Student: The target is flagellar protein FliT from Methylococcales: MTNKITDLQQLIALSRQMLEKAESESWDELFVLEEQRRALIGLFFSEPVQQQYAEDVSVGIQSIMTIDRKLMELGLRKKLELEQTLHQIDQGKKAVKAYTD

The starting antibody Fv is: VH: EVQLQESGPSLVKPSQTLSLTCSVTGDSLGLFILSWIRKFPGNKLEYMGYIFSDGYTKYHPSLKSRISITRDTSKNQHYLQLSSVTTEDTATYYCANFDYDYWGEGTLVTVSA VL: DIVLTQSPATLSVTPGDSVSLSCRASQSIGTSLHWYQQKSHESPRLLIKYANERLSGIPSRFSGSGSGTDFTLSINSVETEDFGMYFCQQVYKTPETFGGGTKLEIK

Computed backbone of the complex, before any changes:
Amino acid sequence: MTNKITDLQQLIALSRQMLEKAESESWDELFVLEEQRRALIGLFFSEPVQQQYAEDVSVGIQSIMTIDRKLMELGLRKKLELEQTLHQIDQGKKAVKAYTD
Amino acid sequence: EVQLQESGPSLVKPSQTLSLTCSVTGDSLGLFILSWIRKFPGNKLEYMGYIFSDGYTKYHPSLKSRISITRDTSKNQHYLQLSSVTTEDTATYYCANFDYDYWGEGTLVTVSA
Amino acid sequence: DIVLTQSPATLSVTPGDSVSLSCRASQSIGTSLHWYQQKSHESPRLLIKYANERLSGIPSRFSGSGSGTDFTLSINSVETEDFGMYFCQQVYKTPETFGGGTKLEIK
């Protein structure tokens, strides 16, 4: 069961690294980290947590959930920025087309 | 249940290093992510920095040259050091979790000659 | 750094009044805003997280609203235990900055 504790520590470290990449807008690196974390999450929850560790595991899971909430907010902001940029490009394309017609 | 308690000297002289400890209960695995916050006279709150369970730290840019946050995983203790203090560092110092739903009681540190 | 501006600085009210406290962010922070109450000689108490998510144990007379840059904490029918300081905090980006606070005091 030391593997469960080690896995949880790795999950928190991966989640922290994901948050760092999202804050620096390193989205390709974030995707790679997300894949690694998803695999470890699958392994972690494939076996039950022993009762003696339940409270401590809950602390770790809550930290991961908070990081995920922050990741979702940063991702939504980036999506909105891209939508605004695409709108500006589309308006510029329409303006150029009007000149060439 | 998670509980946080700050401790350390209540009086520090200018130019010295302020050193505080946050003791955490309810996290025997050392998974807690801890933040330090201070409240100045006049009710101004300032985030100072945090430390992740893997030892990664992030500091307020204005404090980066003077601050160190460390931890001892075997004791469930976290440490704040702030070097070269001035009277402007007089504040109540708190530790809190990453979610900010658990706070210590705070400890007032006065910086005076 | 993201600046949070709270207004008004002081609210003087009679118990039973309903009030609204404003927090305005210098840039969009989505819904990543927390509200705290702090009474004299106590630690901050988280009331509302993520703009409108009231924590368990917080009376239903407290509610939060807003997104983007403009946020409001509402207190319906202020009770005597509600007097004290109220702070907002953005949790969108580090450093997680706080507003300057609103003092809710008895008229």

Tutor: All structures and binding effects here are predictions from modelled interfaces, not measurements.

Student: Numbering each chain sequentially, what does heavy D54->L in CDR-H2 do?

Tutor: It is predicted to destabilize the complex greatly. D54 rests against target A13 and forms a salt bridge with target R16. Leucine is similar in size but cannot pair with arginine's positive charge, which may explain the loss. The variant has no reliable pose, so its contacts are unknown.

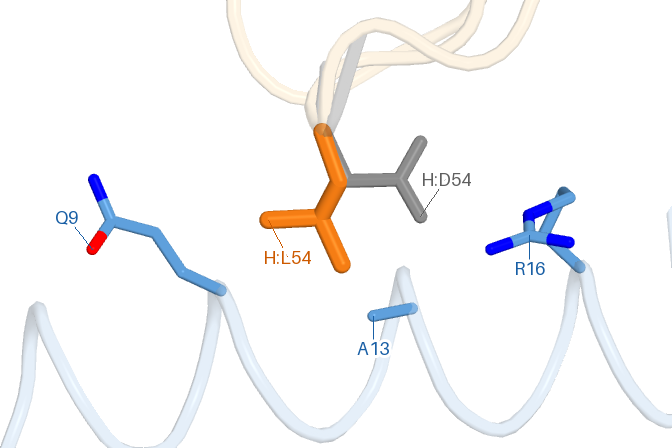
Heavy D54->L is laid onto the earlier design's pose near target Q9, A13 and R16, with the old side chain gray, the new one orange and target residues blue. These views use one predicted model apiece and draw its polar contacts as dashes; some don't hold up in repeat predictions, and the text doesn't count them.

Student: What about heavy Y56->S, in the same loop?

Tutor: This substitution is also predicted to destabilize the complex severely. Y56 lies against target R16 and E20, whereas the serine variant cannot be placed with confidence. Serine keeps a hydroxyl but has little reach or surface, so the missing ring is the likely cost.

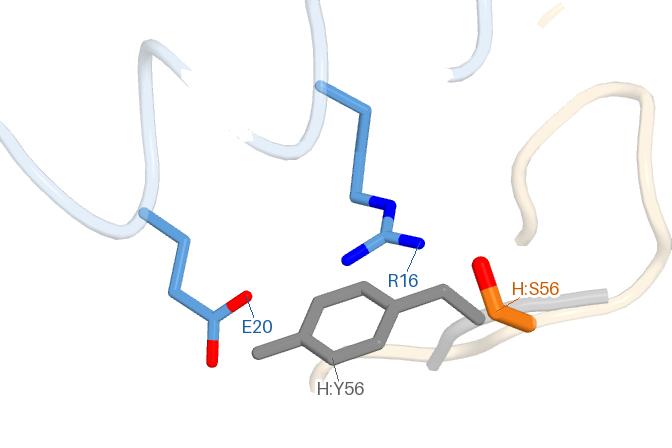
Heavy Y56->S is laid onto the earlier design's pose beside target R16 and E20.

Student: How does light Y92->E in CDR-L3 fare?

Tutor: It is predicted to destabilize the complex. Tyrosine packs against target E73, L74 and R77 and hydrogen-bonds to R77. Glutamate makes a salt bridge with R77, but gives up the packing and brings its negative charge close to E73. Light T31 also loses its hydrogen bonds to target E73, and light V91 its backbone bond to target K70. The new charge pair apparently cannot repay all that.

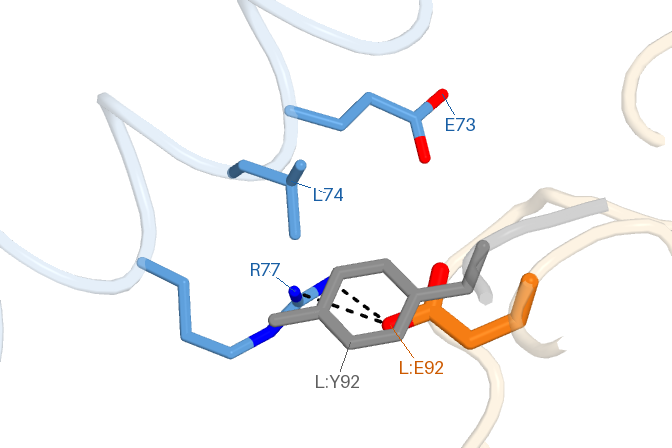
Light Y92->E is shown with target E73, L74 and R77.

Student: And heavy G30->L in CDR-H1?

Tutor: Leucine here is predicted to stabilize the complex, and this variant becomes the baseline. Glycine has no consistent contact, while leucine grazes target I5 and Q9; meanwhile, heavy L29 stops packing against target D56. Extra nonpolar surface near I5 may help, as may a less flexible loop, but such faint contacts leave the cause uncertain.

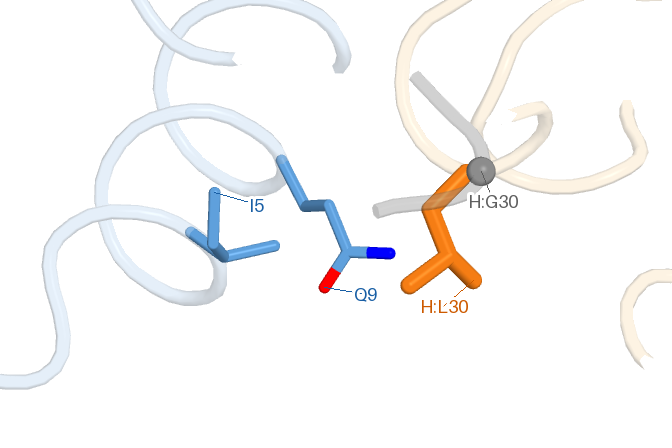
Heavy G30->L appears beside target I5 and Q9.

Student: With heavy L30 in place, what does light E53->L in CDR-L2 do?

Tutor: It is predicted to destabilize the complex sharply. E53 forms a salt bridge with target R69, and no dependable pose emerges with leucine. A nonpolar side chain probably leaves that arginine without its charge partner.

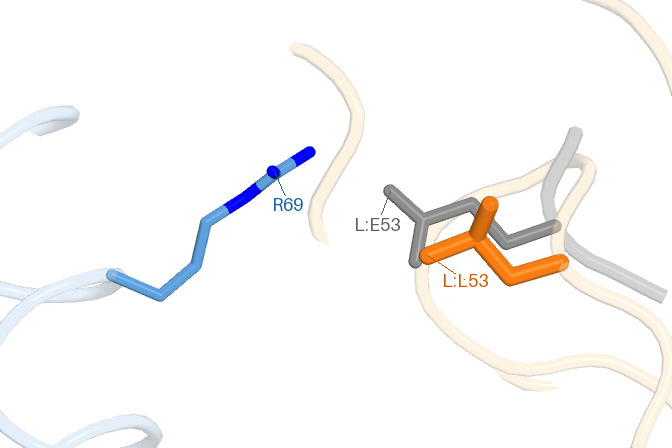
Light E53->L is shown near target R69.

Student: What happens with light Y50->M, in that same loop?

Tutor: Methionine is predicted to destabilize the complex greatly. Both side chains pack against target R69, so the contacts alone do not explain it. A flat aromatic ring may support arginine's flat, charged end better than a flexible chain does.

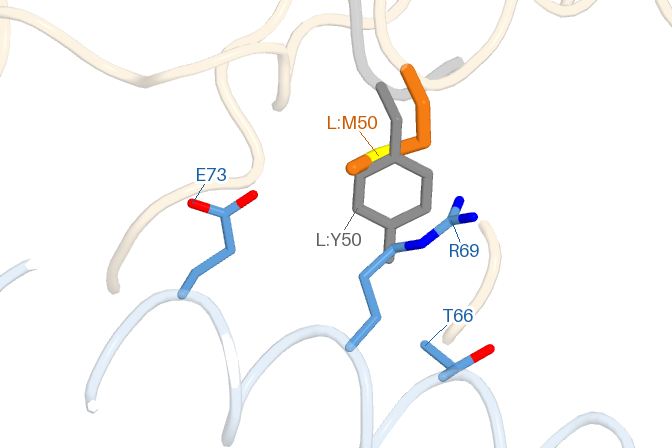
Light Y50->M is drawn with target T66, R69 and E73.

Student: What about heavy D99->G in CDR-H3?

Tutor: This variant is predicted to destabilize the complex by a wide margin. D99 packs against target T66 and hydrogen-bonds to it, while glycine hardly reaches it. CDR-H1 changes too: heavy F32 gains contact with target V59, but heavy L31 loses target L8, Q9 and G60. The aspartate may therefore help position the antibody as a whole.

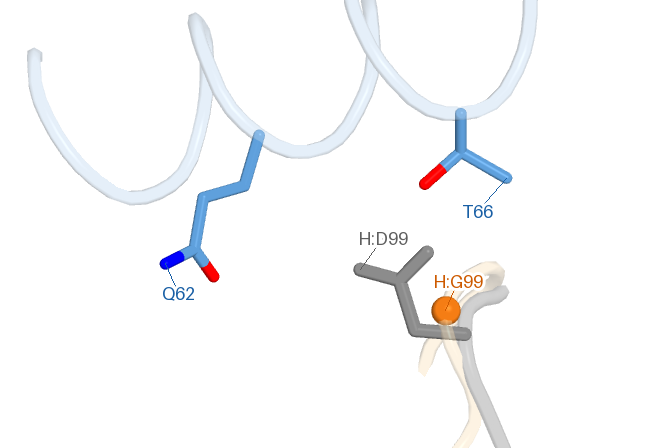
Heavy D99->G is shown beside target Q62 and T66.

Student: How does light T31->S in CDR-L1 compare?

Tutor: It is predicted to leave the stability of the complex essentially unchanged, so the baseline keeps threonine. T31 hydrogen-bonds to target E73, and S31 does so through its backbone. Threonine's extra methyl group seems to matter little.

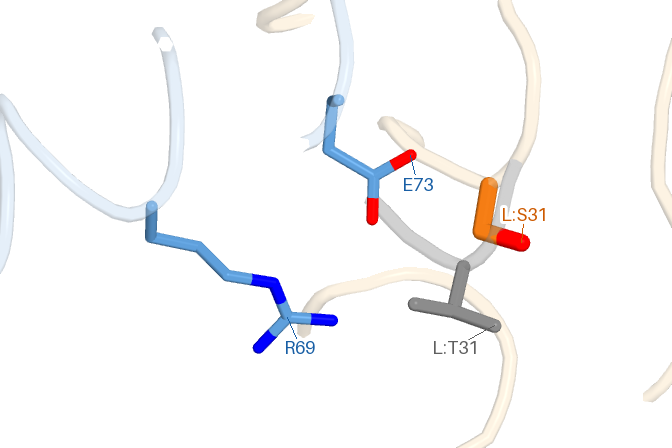
Light T31->S appears with target R69 and E73.

Student: And light Y92->E, now alongside heavy L30?

Tutor: Once more it is predicted to destabilize the complex. In this baseline, tyrosine packs against target E73 and L74, and glutamate trades that for a salt bridge with target R77. In both backgrounds, the ring's packing appears to be worth more than the charge pair.

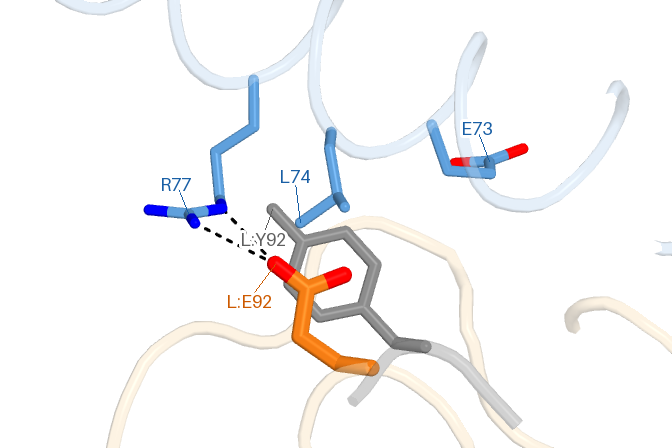
Light Y92->E is drawn among target E73, L74 and R77.

Student: What does reversing a charge with light E53->K do?

Tutor: The reversal is predicted to destabilize the complex, though less than leucine does. The salt bridge with target R69 disappears, and lysine finds no lasting contact. Both substitutions remove the acid facing that arginine, but the contacts do not show why lysine costs less.

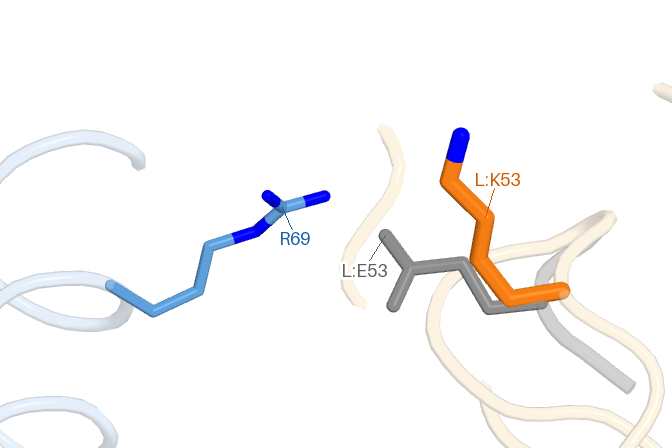
Light E53->K is shown near target R69.

Student: What about light Y92->K?

Tutor: Lysine is predicted to destabilize the complex severely. Tyrosine's packing against target E73 and L74 dwindles to a faint touch on E73, and heavy L31 loses target G60. With charged neighbours, either charge might look useful here, yet neither seems able to replace a broad ring over L74.

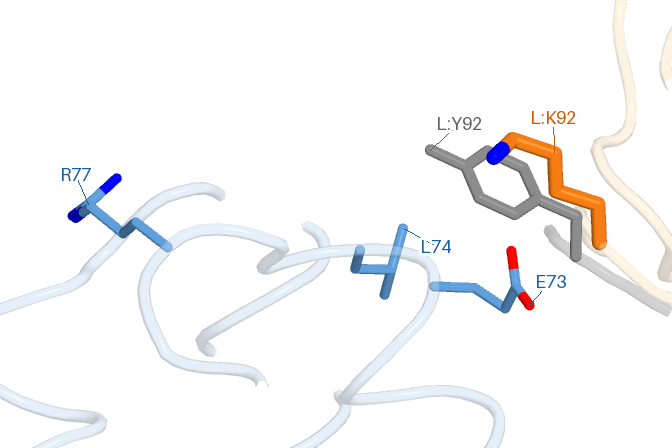
Light Y92->K appears with target E73, L74 and R77.

Student: How does heavy Y56->F turn out?

Tutor: The complex is predicted to be about as stable as before, and the baseline keeps tyrosine. Y56 packs against target R16 and E20 and, in this baseline, hydrogen-bonds to E20. Phenylalanine keeps the packing without the bond. Elsewhere, heavy D27 gains contact with target E55, and heavy S28 bonds to that residue's backbone. Taken with the serine variant, this suggests the ring matters more than the hydroxyl.

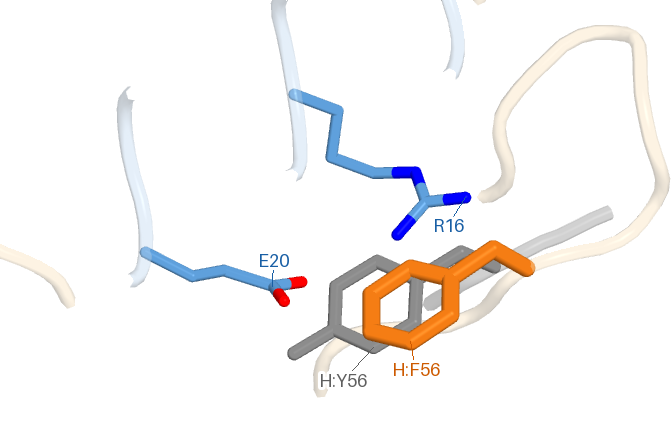
Heavy Y56->F is shown beside target R16 and E20.

Student: And light E96->W in CDR-L3?

Tutor: Tryptophan is predicted to destabilize the complex greatly. E96 forms a salt bridge with target K70, while the variant yields no trustworthy pose. Lost charge pairing, added bulk or both could be responsible.

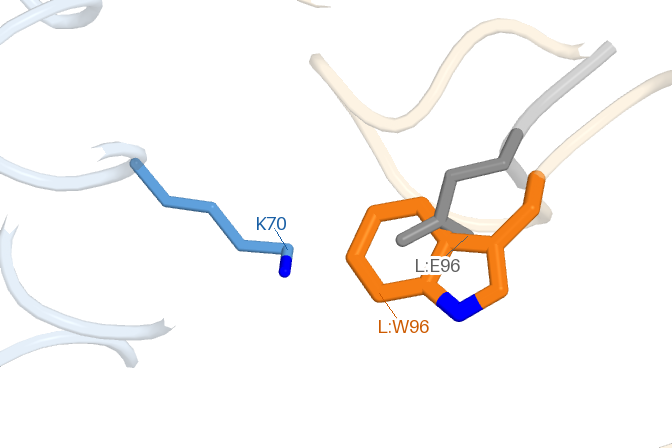
Light E96->W is drawn with target K70.

Student: What happens with light K93->D, also in CDR-L3?

Tutor: It is predicted to destabilize the complex strongly. K93 has no persistent contact in this baseline, and aspartate gains a salt bridge with target R77. Heavy F52 and D54 also gain packing against target I67 and R16, respectively. However, light T31 loses a hydrogen bond to target E73, and heavy L31 loses target G60. The antibody may sit less favorably overall, though this mixed exchange does not clearly explain so large a loss.

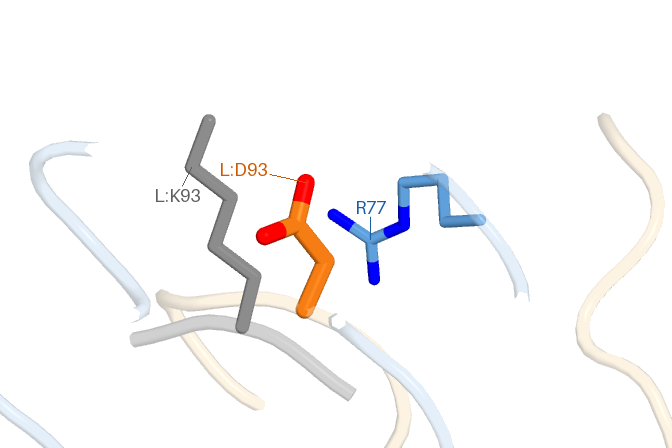
Light K93->D is shown beside target R77.

Student: What about light Y50->D?

Tutor: Aspartate is predicted to destabilize the complex substantially. It touches target R69, as tyrosine does, and adds a salt bridge to it. But light E53 loses its own bridge to R69, and heavy L31 loses target G60. The new acid seems to displace an existing partner while, like methionine, giving up the ring.

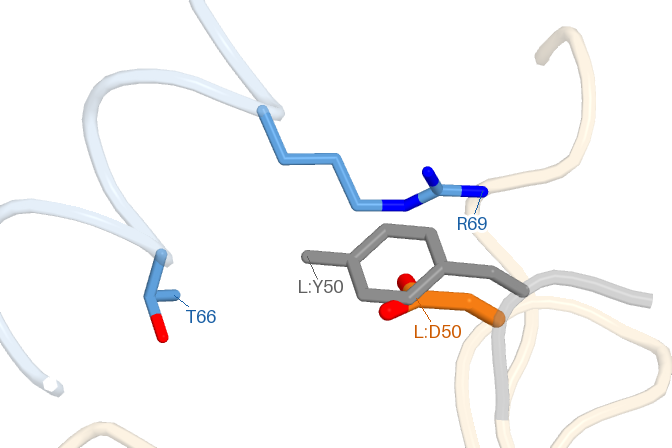
Light Y50->D appears with target T66 and R69.

Student: How does heavy L34->A in CDR-H1 fare?

Tutor: This substitution is predicted to stabilize the complex, so it joins heavy L30 in the baseline. Neither leucine nor alanine makes regular contact with the target, leaving no direct explanation. Perhaps the smaller side chain lets the loop settle differently.

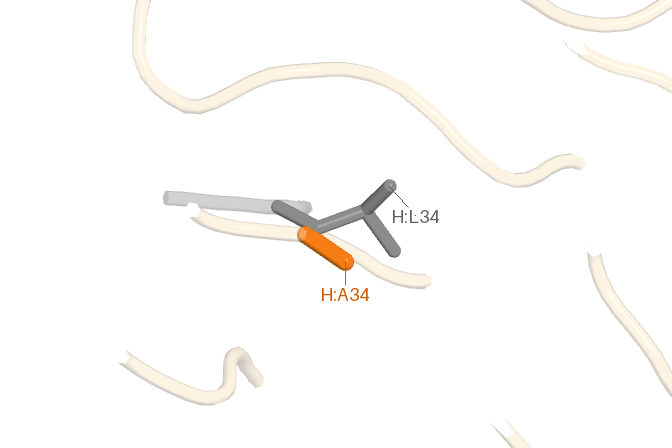
Heavy L34->A is shown with no target residue close enough to draw.

Student: On that baseline, what does light E53->Y do?

Tutor: It is predicted to destabilize the complex greatly. The salt bridge with target R69 is lost, tyrosine makes no sustained contact, and heavy F52 stops packing against target I12. Nonpolar, positive and aromatic replacements all fall short here, pointing to a need for negative charge.

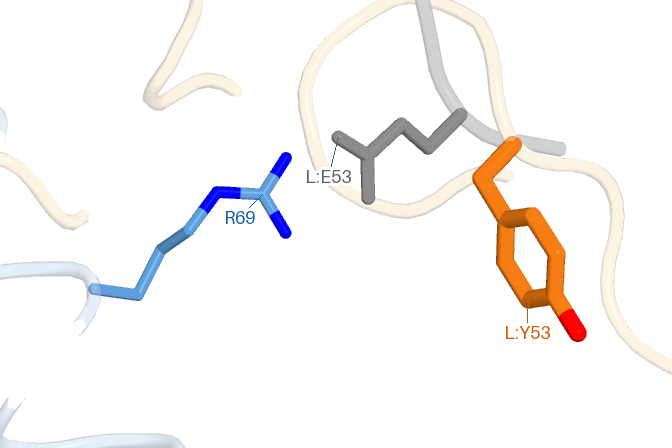
Light E53->Y is drawn near target R69.

Student: Which design is best overall?

Tutor: The one carrying heavy G30->L and heavy L34->A. Together they are predicted to stabilize the complex greatly relative to the start, with moderate confidence in the modelled interface. Its sequence is: VH: EVQLQESGPSLVKPSQTLSLTCSVTGDSLLLFIASWIRKFPGNKLEYMGYIFSDGYTKYHPSLKSRISITRDTSKNQHYLQLSSVTTEDTATYYCANFDYDYWGEGTLVTVSA VL: DIVLTQSPATLSVTPGDSVSLSCRASQSIGTSLHWYQQKSHESPRLLIKYANERLSGIPSRFSGSGSGTDFTLSINSVETEDFGMYFCQQVYKTPETFGGGTKLEIK

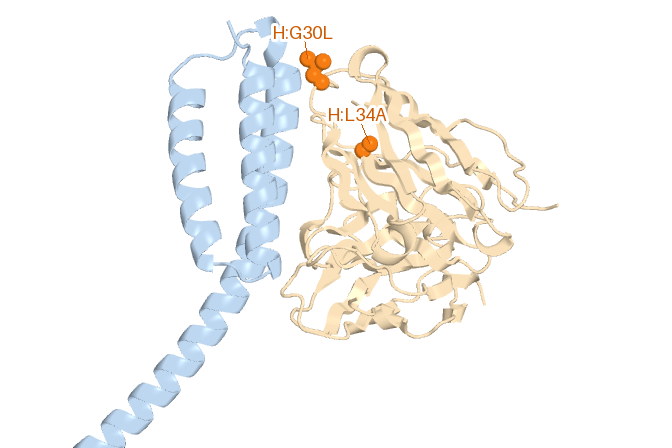
The whole final complex is shown with the target pale blue, the binder pale orange and the side chains that differ from the start as orange spheres.

Student: So what does this target want from a binder?

Tutor: The predictions favor nonpolar packing on its helices, together with well-placed rings and acids. In the final model, heavy L30 packs against target I5 and D56, and heavy L31 covers target I5, L8, Q9, I12 and G60. Alanine is preferred to leucine at heavy 34, away from the target. Heavy F52 meets target I12 and R16, and heavy F98 meets target S63, T66 and I67, although no variant tests either ring.

Aromatic side chains are favored at heavy 56 against target R16, light 50 against target R69, and light 92 against target E73 and L74. Acids are favored at light 53 for target R69, light 96 for target K70, and heavy 99 for a hydrogen bond to target T66. Aspartate also beats leucine at heavy 54, though its starting bridge to target R16 is absent from the final model. Phenylalanine at heavy 56 and serine at light 31 are tolerated.

The predictions argue against removing those acids, replacing those rings with small, flexible or charged side chains, or adding an acid simply because an arginine is near. At light 50, 92 and 93, a new salt bridge comes with other contacts lost and weaker predicted binding.